# Mutations at the interface of an antibody Fv and an MmcQ/YjbR family protein

The target was an MmcQ/YjbR family DNA-binding protein from Pelagibacterium. Its site was largely helical, with acidic side chains lying beside a hydrophobic patch.

Target sequence: MDFDDVFAVASKFPGVVRSTSYGTPSIKLGTKFLLREREPGILALQRPSIDERDMLIEADPGLFFITDHYRDYPYVLVRMDRLTPEHFRALFETIWREKATKSQISAYDR

Starting Fv: VH: QVQLVQSGAEVKKPGASVKVSCKAFGYSLNGHLVHWVRQAPGQGLEWVGWIIFSTGMTRYAQKFQGRVTMTRDTSISTAYMELSRLRSDDTAVYYCARSGRKHHLAMDSWGQGTMVTVSS VL: DIQMTQSPSSVSASVGDRVTIACQASQYVSDFLNWYQQRPGKAPQLLIYKATNLHSGVPSRFSGSGSGTDFTLTINSLQPEDFATYYCQQSYEFPYTFGGGTKLEIK

Co-folded model of the target and the binder:
């Protein structure tokens, strides 16, 4: 996927906006940061917990990784050239549901 | 300790489908893989696949690809395995088991098993 | 697929005995080798993960060793509750295959 593909999937979720963070393309839920393309082809994506992030890396180290910078933060780095729209939607839905309002969740589940 | 409770025994005819459930009590399965493992009568353990509970992402052993579907419902902490086009050699006890970061994919909690019998 | 070969397929032993069970992988699996105990009519239970680490609540009479392709489960001073079937499993490379099992019977 490229970032336009990432936004095409994420834009299906209520309240999602495209933005810029730290000089790179990003996606927010309103003002809440969710993800950015921190380098070409590498997505930095917020996760529910460090434990869930570490499990993703163990399950598929070819797709998921971190640098030492993220060791104590609930973020995973994702290789976008190995990422499918179905996998991204599943990863994104989890973080979107955690931060969405009840109204936004109801609109999506309709 | 997490308790995984599976749905009851099933008797099916060849060509049918079966859907087995696995519910966690007292804890969320977020941050865990849920594995499915089967055991034919008098035989060893066979890994079927896993689902990442938080995301719904799945991987299946090649033998089951195209016949198995693993899903979950995060709102009720329940994982599901559906096996289609059943044949007599699918007769087995089907276990769910969880794993997490702590044990590097080792299955640290197991359901009680669900007997699936396929007979004509 | 990585084939896991356990030996022996069965063993008879007495309470108080020391038993060793071997597991061999067809390919390198590092230390990503797990051991499970299955009592008759029960689900498997984790004994050892990553070749040598005892799972919480497992008695110290159980130990694991090995790396690469050759692994051993050792039970020191067998107890009556240890009569069960033991399985190794590699968690290094998909699909995560099991050994054929070793049935430990009372002599």
């Amino acid at each position: 996927m490229d970032f336009d593909d990432v936004f095409a999937v994420a834009s299906k979720f209520p309240g999602v906006v495209r933005s810029t963070s730290y000089g790179t393309p990003s996606i927010k839920l309103g003002t809440k940061f969710l993800l950015r393309e921190r380098e070409p082809g590498i997505l930095a994506l917020q996760r529910p917990s460090i434990d869930e992030r570490d499990m993703l890396i163990e399950a598929d180290p070819g797709l998921f990784f971190i640098t030492d910078h993220y060791r104590d933060y609930p973020y995973v780095l994702v290789r976008m050239d190995r990422l499918t729209p179905e996998h991204f939607r599943a990863l994104f839905e989890t973080i979107w549901r955690e931060k969405a309002t009840k109204s936004q969740i109801s609109a999506y589940d309709r | 300790q997490v308790q995984l409770v599976q749905s009851g025994a099933e008797v099916k005819k060849p060509g049918a489908s079966v859907k087995v459930s696995c519910k966690a009590f007292g804890y969320s399965l977020n941050g865990h893989l849920v594995h499915w493992v089967r055991q034919a009568p008098g035989q060893g353990l066979e890994w079927v696949g896993w689902i990442i509970f938080s995301t719904g992402m799945t991987r299946y052993a090649q033998k089951f690809q195209g016949r198995v579907t693993m899903t979950r419902d995060t709102s009720i902490s329940t994982a599901y395995m559906e096996l289609s086009r059943l044949r007599s050699d699918d007769t087995a006890v089907y276990y769910c088991a969880r794993s997490g970061r702590k044990h590097h994919l080792a299955m640290d909690s197991w359901g009680q098993g669900t007997m699936v019998t396929v007979s004509s | 697929d990585i084939q896991m070969t356990q030996s022996p397929s069965s063993v008879s032993a007495s309470v108080g005995d020391r038993v060793t069970i071997a597991c061999q992988a067809s390919q390198y699996v590092s230390d990503f080798l797990n051991w499970y105990q299955q009592r008759p009519g029960k689900a498997p239970q984790l004994l050892i993960y990553k070749a040598t680490n005892l799972h919480s609540g497992v008695p110290s009479r159980f130990s694991g060793s090995g790396s690469g392709t050759d692994f051993t489960l050792t039970i020191n001073s067998l107890q009556p509750e240890d009569f069960a079937t033991y399985y190794c499993q590699q968690s290094y490379e998909f699909p995560y295959t099991f050994g054929g099992g070793t049935k430990l019977e009372i002599k």

Fv residues are labelled HC (heavy chain) or LC (light chain), and unlabelled residues belong to the target. Numbering runs sequentially along each chain and follows no antibody scheme. All structures and binding changes were computed, and none was measured.

In the starting model, HC Leu33, HC Trp50 and HC Ile52 covered the nonpolar stretch formed by Met55, Leu56 and Ala59. HC Thr55 and HC Met57 extended the interface to Phe64, His87, Ala90 and Leu91, while HC Ser54 and HC Arg101 met the acidic residues.

## The heavy chain around Glu58 and Ala59

The first mutant combined HC Leu33Phe/Arg101Tyr/Leu105His. HC Leu33 had rested against Met55 and Ala59, HC Arg101 had touched Asp54 and formed a salt bridge with Glu58, and HC Leu105 had grazed Glu58. The combination was predicted to reduce affinity and was dropped. It could not be placed reliably on the target, so its contacts were unknown. Removing a positive charge from an acidic neighbourhood may have contributed, but no single mutation could be blamed.

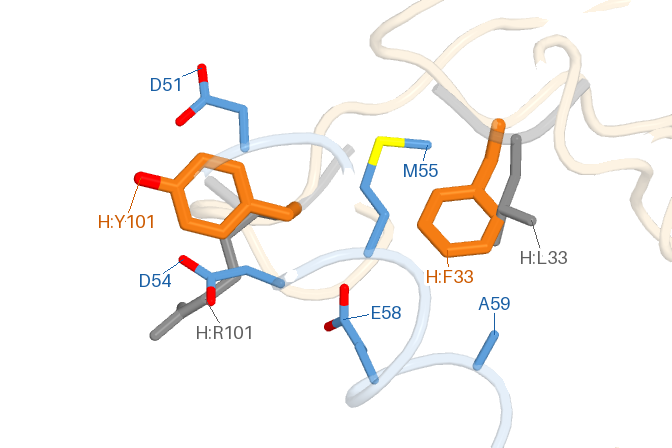
HC Arg101Tyr and HC Leu33Phe near Asp54, Met55, Glu58 and Ala59, with old side chains in gray, new ones in orange and target residues in blue. Each close-up shows one of several predicted models, with close polar atoms joined by dashes; only those that persist from model to model count as bonds in the text.

HC Leu105Lys changed only the CDR-H3 leucine that had grazed Glu58. In the prediction, this sequence bound the target more loosely, and the starting design was retained. Again no dependable pose emerged. Although lysine can pair with glutamate, the position may have been too enclosed to accommodate a charge.

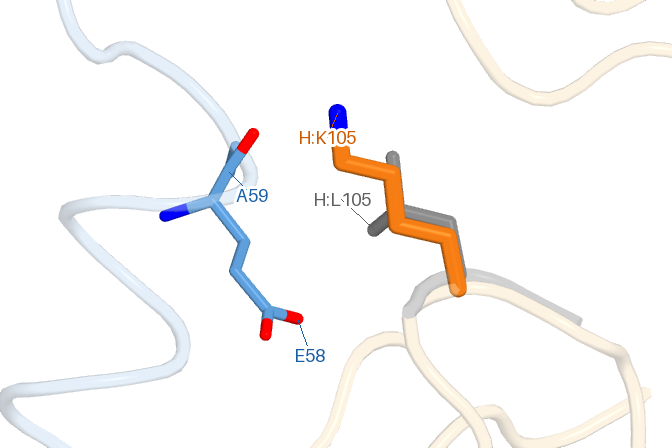
HC Leu105Lys laid onto the earlier pose, beside Glu58 and Ala59.

## The heavy chain along the hydrophobic patch

HC Met57Ser shortened a CDR-H2 side chain that had lain against Phe64, His87 and Leu91. Predicted binding was roughly preserved, and the mutation was not adopted. The serine only brushed Arg47, Ala90, Leu91 and Thr94, and the pose shifted. HC Ser54 lost its hydrogen bonds to Glu52 and Thr94, and HC Thr55 exchanged Leu91 for Pro48. New contacts of HC Ile52 with Glu52 and HC Arg59 with His87 may have offset these losses.

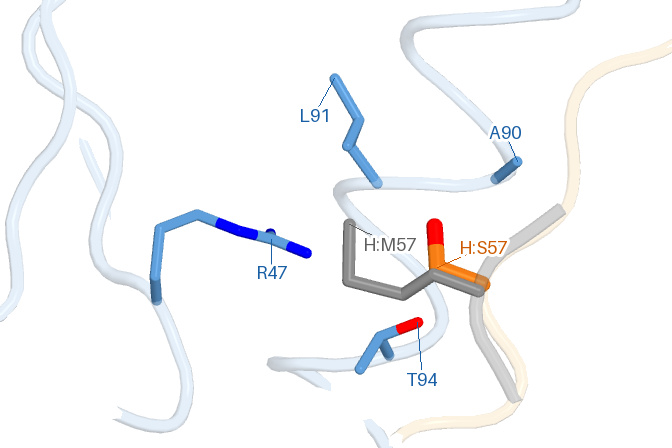
HC Met57Ser near Arg47, Ala90, Leu91 and Thr94, with the old binder laid onto the new pose.

HC His32Tyr replaced a CDR-H1 histidine in marginal contact with Met55. It made for a better predicted binder and became the best design so far. The tyrosine touched Met55 just as lightly, but HC Arg101 now reached Asp51 and HC His104 formed a hydrogen bond with Glu58. The benefit was probably indirect, perhaps through the larger ring repositioning CDR-H3.

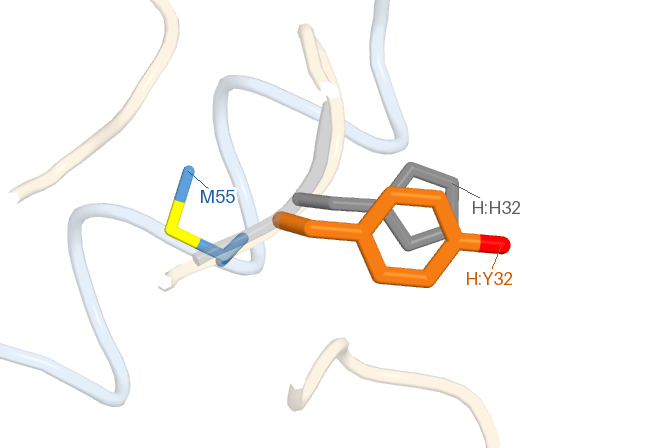
HC His32Tyr beside Met55.

HC Thr58Tyr enlarged a CDR-H2 residue that had made no lasting contact with the target. The mutant was expected to grip about as tightly as the best design so far and was set aside. The tyrosine formed a hydrogen bond with Glu86. Such a bond at the rim may have been worth little because water could satisfy both partners.

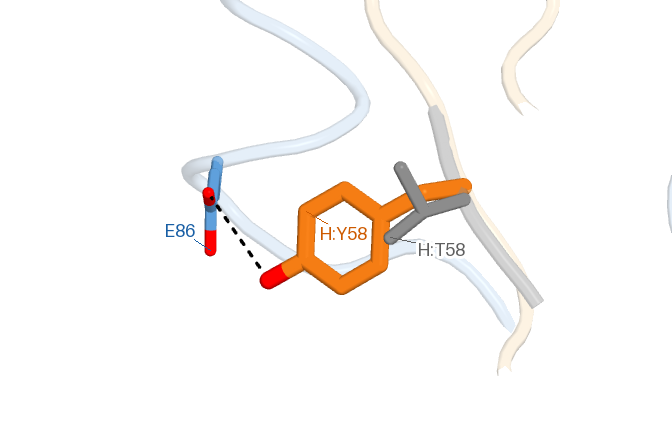
HC Thr58Tyr beside Glu86.

The same mutation returned within HC Thr55Ile/Thr58Tyr/Leu105Phe. In the best design so far, HC Thr55 lay against Ala90 and Leu91, HC Thr58 had no steady partner, and HC Leu105 contacted Glu58 and Ala59. This set outperformed that design in computed binding, and all three mutations were carried forward.

HC Ile55 added Leu56 and Phe64 to the threonine's partners, HC Phe105 rested on Met55 and Glu58, and HC Tyr58 made no stable contact. Nearby, Ala59 passed from HC Leu33 to HC Trp50 and HC Ile52, HC Met57 exchanged Phe64 for Leu63, and HC Ser54 lost its backbone hydrogen bond with Thr94. Fuller coverage of the hydrophobic patch was the likely reason for the gain, although this mutant did not separate the contributions.

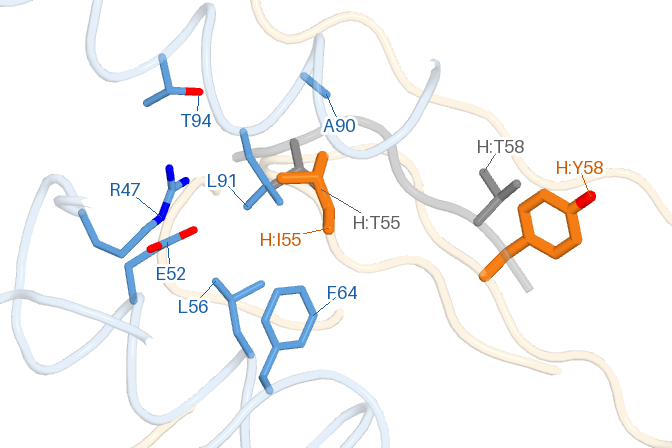
HC Thr55Ile/Thr58Tyr with Leu56, Phe64, Ala90, Leu91 and neighbouring target residues.

## The edges near Ser49, Glu58 and Leu63

HC Gly31Glu added a side chain where CDR-H1 had only skimmed Glu52 and Met55. The change was modelled as affinity-enhancing and was kept. The glutamate formed a hydrogen bond with Ser49 and leaned against Glu52. These contacts apparently outweighed any repulsion from nearby Asp51.

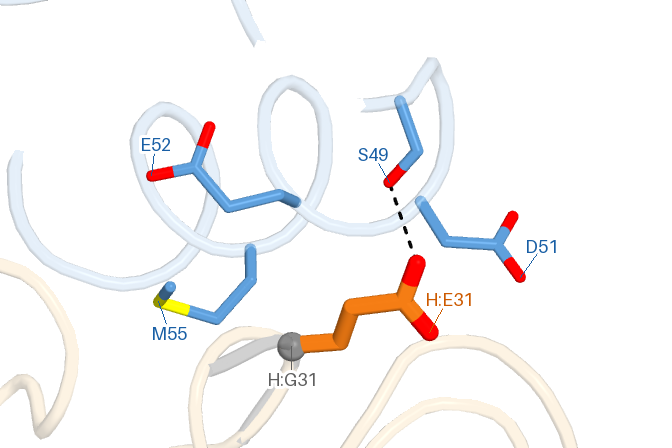
HC Gly31Glu with Ser49, Asp51, Glu52 and Met55.

The next mutant joined HC Asn30Arg with LC Phe94Pro/Tyr96Trp in CDR-L3. HC Asn30 had lightly touched Glu52 and Met55, LC Phe94 had brushed Glu58 and Ala59, and LC Tyr96 had formed a hydrogen bond with Glu58. This sequence was predicted to bind more loosely and was discarded. HC Arg30 made only glancing contacts, LC Pro94 had no steady partner, and LC Trp96 lay against Glu58 without the hydrogen bond. Elsewhere, Phe64 passed from HC Ile55 to HC Met57, and HC Phe105 reached Asp54. The lost hydrogen bond was one plausible cause, and a proline-stiffened loop was another.

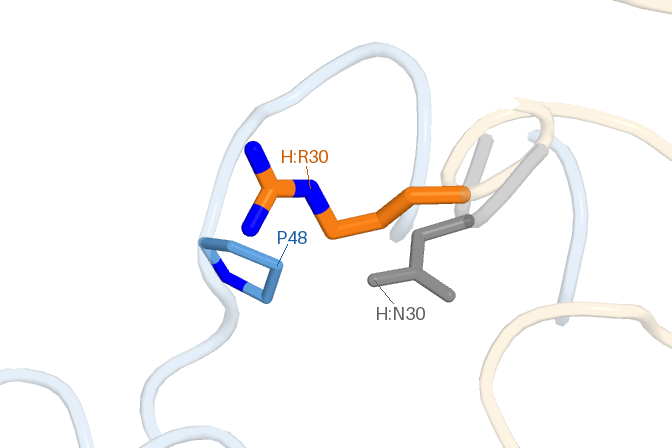
HC Asn30Arg near Pro48.

HC Met57Leu put a branched side chain in place of the methionine, which now contacted Leu63 and His87. Computed binding was impaired, so methionine stayed. The leucine retained His87 but lost Leu63. Since serine had been tolerated in an earlier design, with a shifted pose, shorter reach alone was an incomplete explanation. Leucine seemed to give up a contact without gaining any in return.

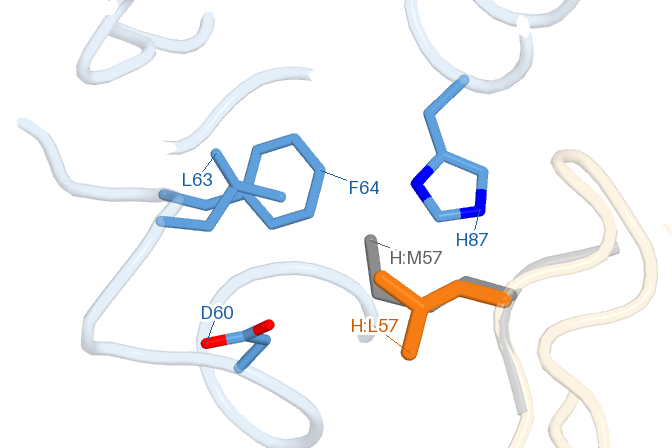
HC Met57Leu with Asp60, Leu63, Phe64 and His87.

## CDR-L3 and CDR-H1 at the acidic residues

LC Tyr96Arg replaced the tyrosine that was hydrogen-bonded to Glu58. It made for a better binder in the model and became the best design so far. The arginine formed a salt bridge with the same glutamate. Its positively charged guanidinium group probably complemented the carboxylate better than the neutral hydroxyl had.

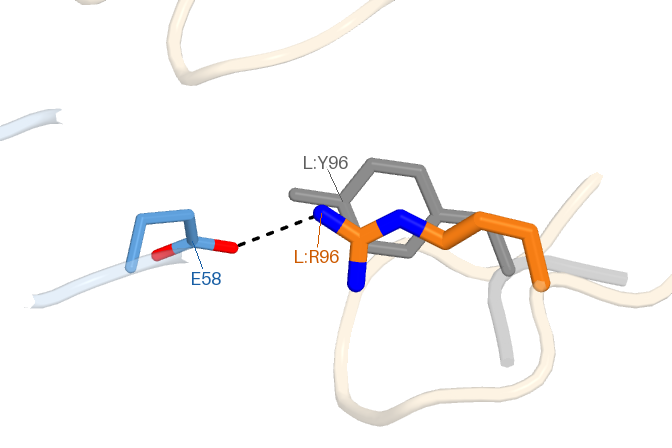
LC Tyr96Arg beside Glu58.

HC Glu31Asp shortened the side chain that bonded to Ser49 and by now lay against both Asp51 and Glu52. The mutant was expected to hold the target about as tightly as before, and glutamate was retained. Aspartate preserved all these contacts, along with the proximity to the like charge of Asp51, which suggested that either length was sufficient.

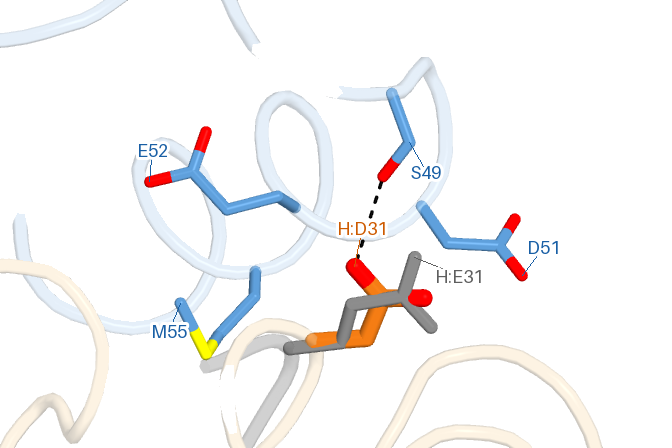
HC Glu31Asp with Ser49, Asp51, Glu52 and Met55.

LC Thr52Ser/Phe94Pro/Arg96Trp altered two residues that had no steady target contact, together with the arginine paired with Glu58. In predicted binding, the set fell far below the best design so far and was rejected. LC Ser52 and LC Pro94 found no lasting partners, and LC Trp96 scarcely reached Glu58. Loss of that salt bridge was the likeliest cause, despite a new one between HC Arg101 and Asp51. However, the tryptophan was never tested apart from the proline.

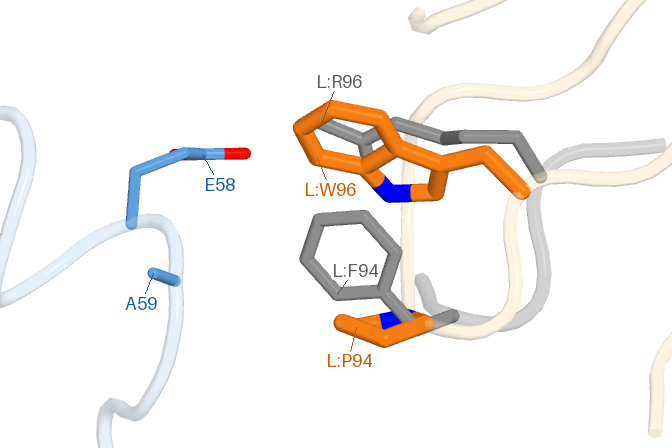
LC Phe94Pro/Arg96Trp near Glu58 and Ala59.

LC Phe94Lys placed a positive charge where the phenylalanine had made no persistent contact. The change was computed to be affinity-neutral and was not kept. The lysine formed hydrogen bonds with the backbone of Glu58 and Ala59. The cost of desolvating and ordering its flexible side chain may have cancelled their benefit.

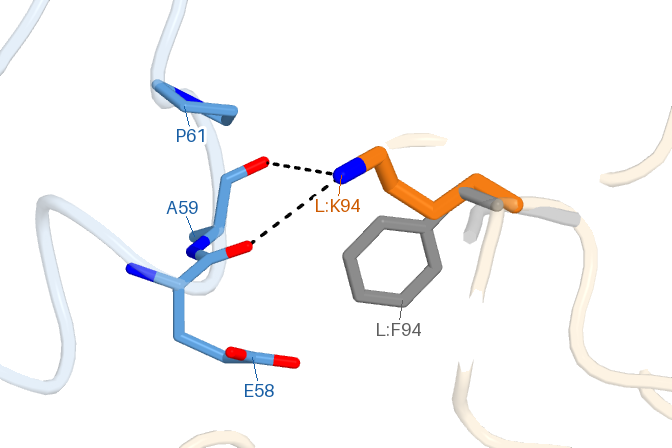
LC Phe94Lys with Glu58, Ala59 and Pro61.

## Packing at Met55 and His87

HC Phe105Leu restored the original residue where the aromatic ring had covered Met55 and Glu58. The modelled sequence bound more loosely, so phenylalanine remained. The leucine touched Glu58 and Ala59 but not Met55. HC His104 gained a hydrogen bond to Glu58, whereas LC Arg96 lost its salt bridge and HC Ile52 lost Ala59. This single reversion suggested that the ring both covered Met55 and supported the neighbouring charge pair.

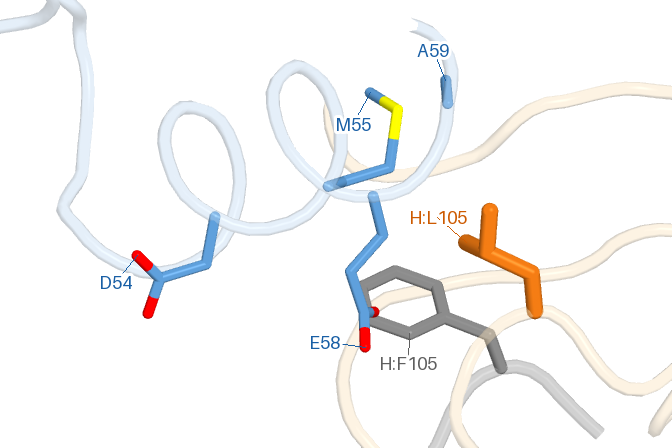
HC Phe105Leu with Asp54, Met55, Glu58 and Ala59.

HC Met57Phe introduced a ring where methionine had met Leu63 and His87. Predicted binding was about the same, and methionine was kept. The phenylalanine retained His87 and exchanged Leu63 for Phe64 and Leu91. These new contacts may have supplied the compensation that leucine had lacked.

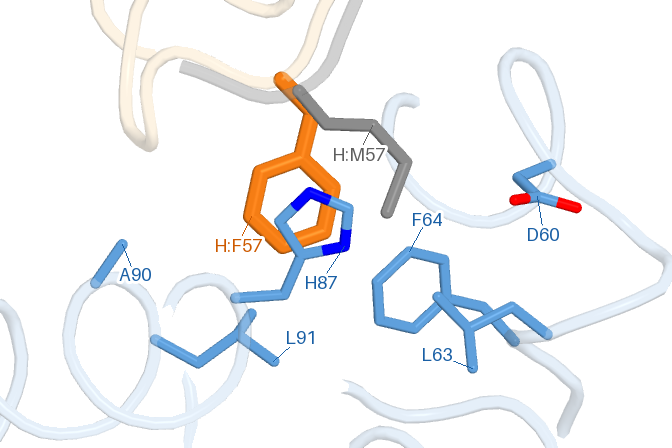
HC Met57Phe with Leu63, Phe64, His87, Leu91 and neighbouring target residues.

## The whole interface

The best design overall carried HC Gly31Glu/His32Tyr/Thr55Ile/Thr58Tyr/Leu105Phe and LC Tyr96Arg. It was predicted to bind far better than the starting Fv, and its interface was modelled with confidence.

Final Fv: VH: QVQLVQSGAEVKKPGASVKVSCKAFGYSLNEYLVHWVRQAPGQGLEWVGWIIFSIGMYRYAQKFQGRVTMTRDTSISTAYMELSRLRSDDTAVYYCARSGRKHHFAMDSWGQGTMVTVSS VL: DIQMTQSPSSVSASVGDRVTIACQASQYVSDFLNWYQQRPGKAPQLLIYKATNLHSGVPSRFSGSGSGTDFTLTINSLQPEDFATYYCQQSYEFPRTFGGGTKLEIK

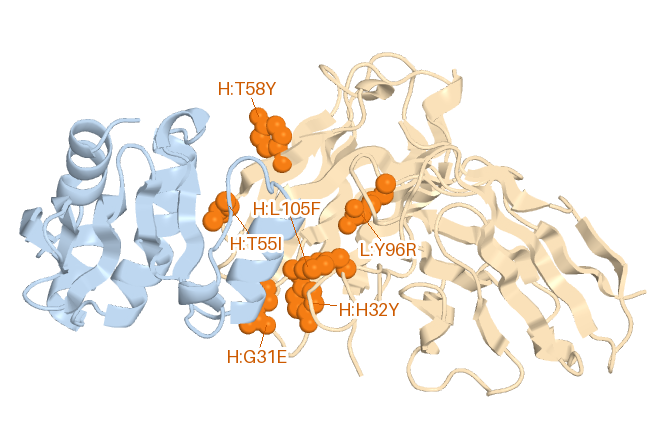
The final complex, with the target in pale blue, the binder in pale orange and side chains that differ from the start as orange spheres.

The predictions favored broad nonpolar coverage of Met55, Leu56, Ala59, Phe64 and Leu91. HC Leu33, HC Trp50, HC Ile52, HC Ile55 and HC Phe105 supplied it, although among these only the phenylalanine was tested individually. HC position 57 accepted methionine or phenylalanine about equally, and tyrosine at HC position 32 appeared to help indirectly.

Around this patch, the predictions favored specific polar partners: LC Arg96 for Glu58, and either glutamate or aspartate at HC position 31 for Ser49. HC Arg101 paired with Asp54 and HC Ser54 bonded to Glu52 completed the polar border. Extra hydrogen bonds from HC position 58 or LC position 94 brought no clear predicted gain. The changes to avoid were lysine or leucine at HC position 105, leucine at HC position 57, the HC Leu33Phe/Arg101Tyr/Leu105His combination, and combinations containing both LC Pro94 and LC Trp96.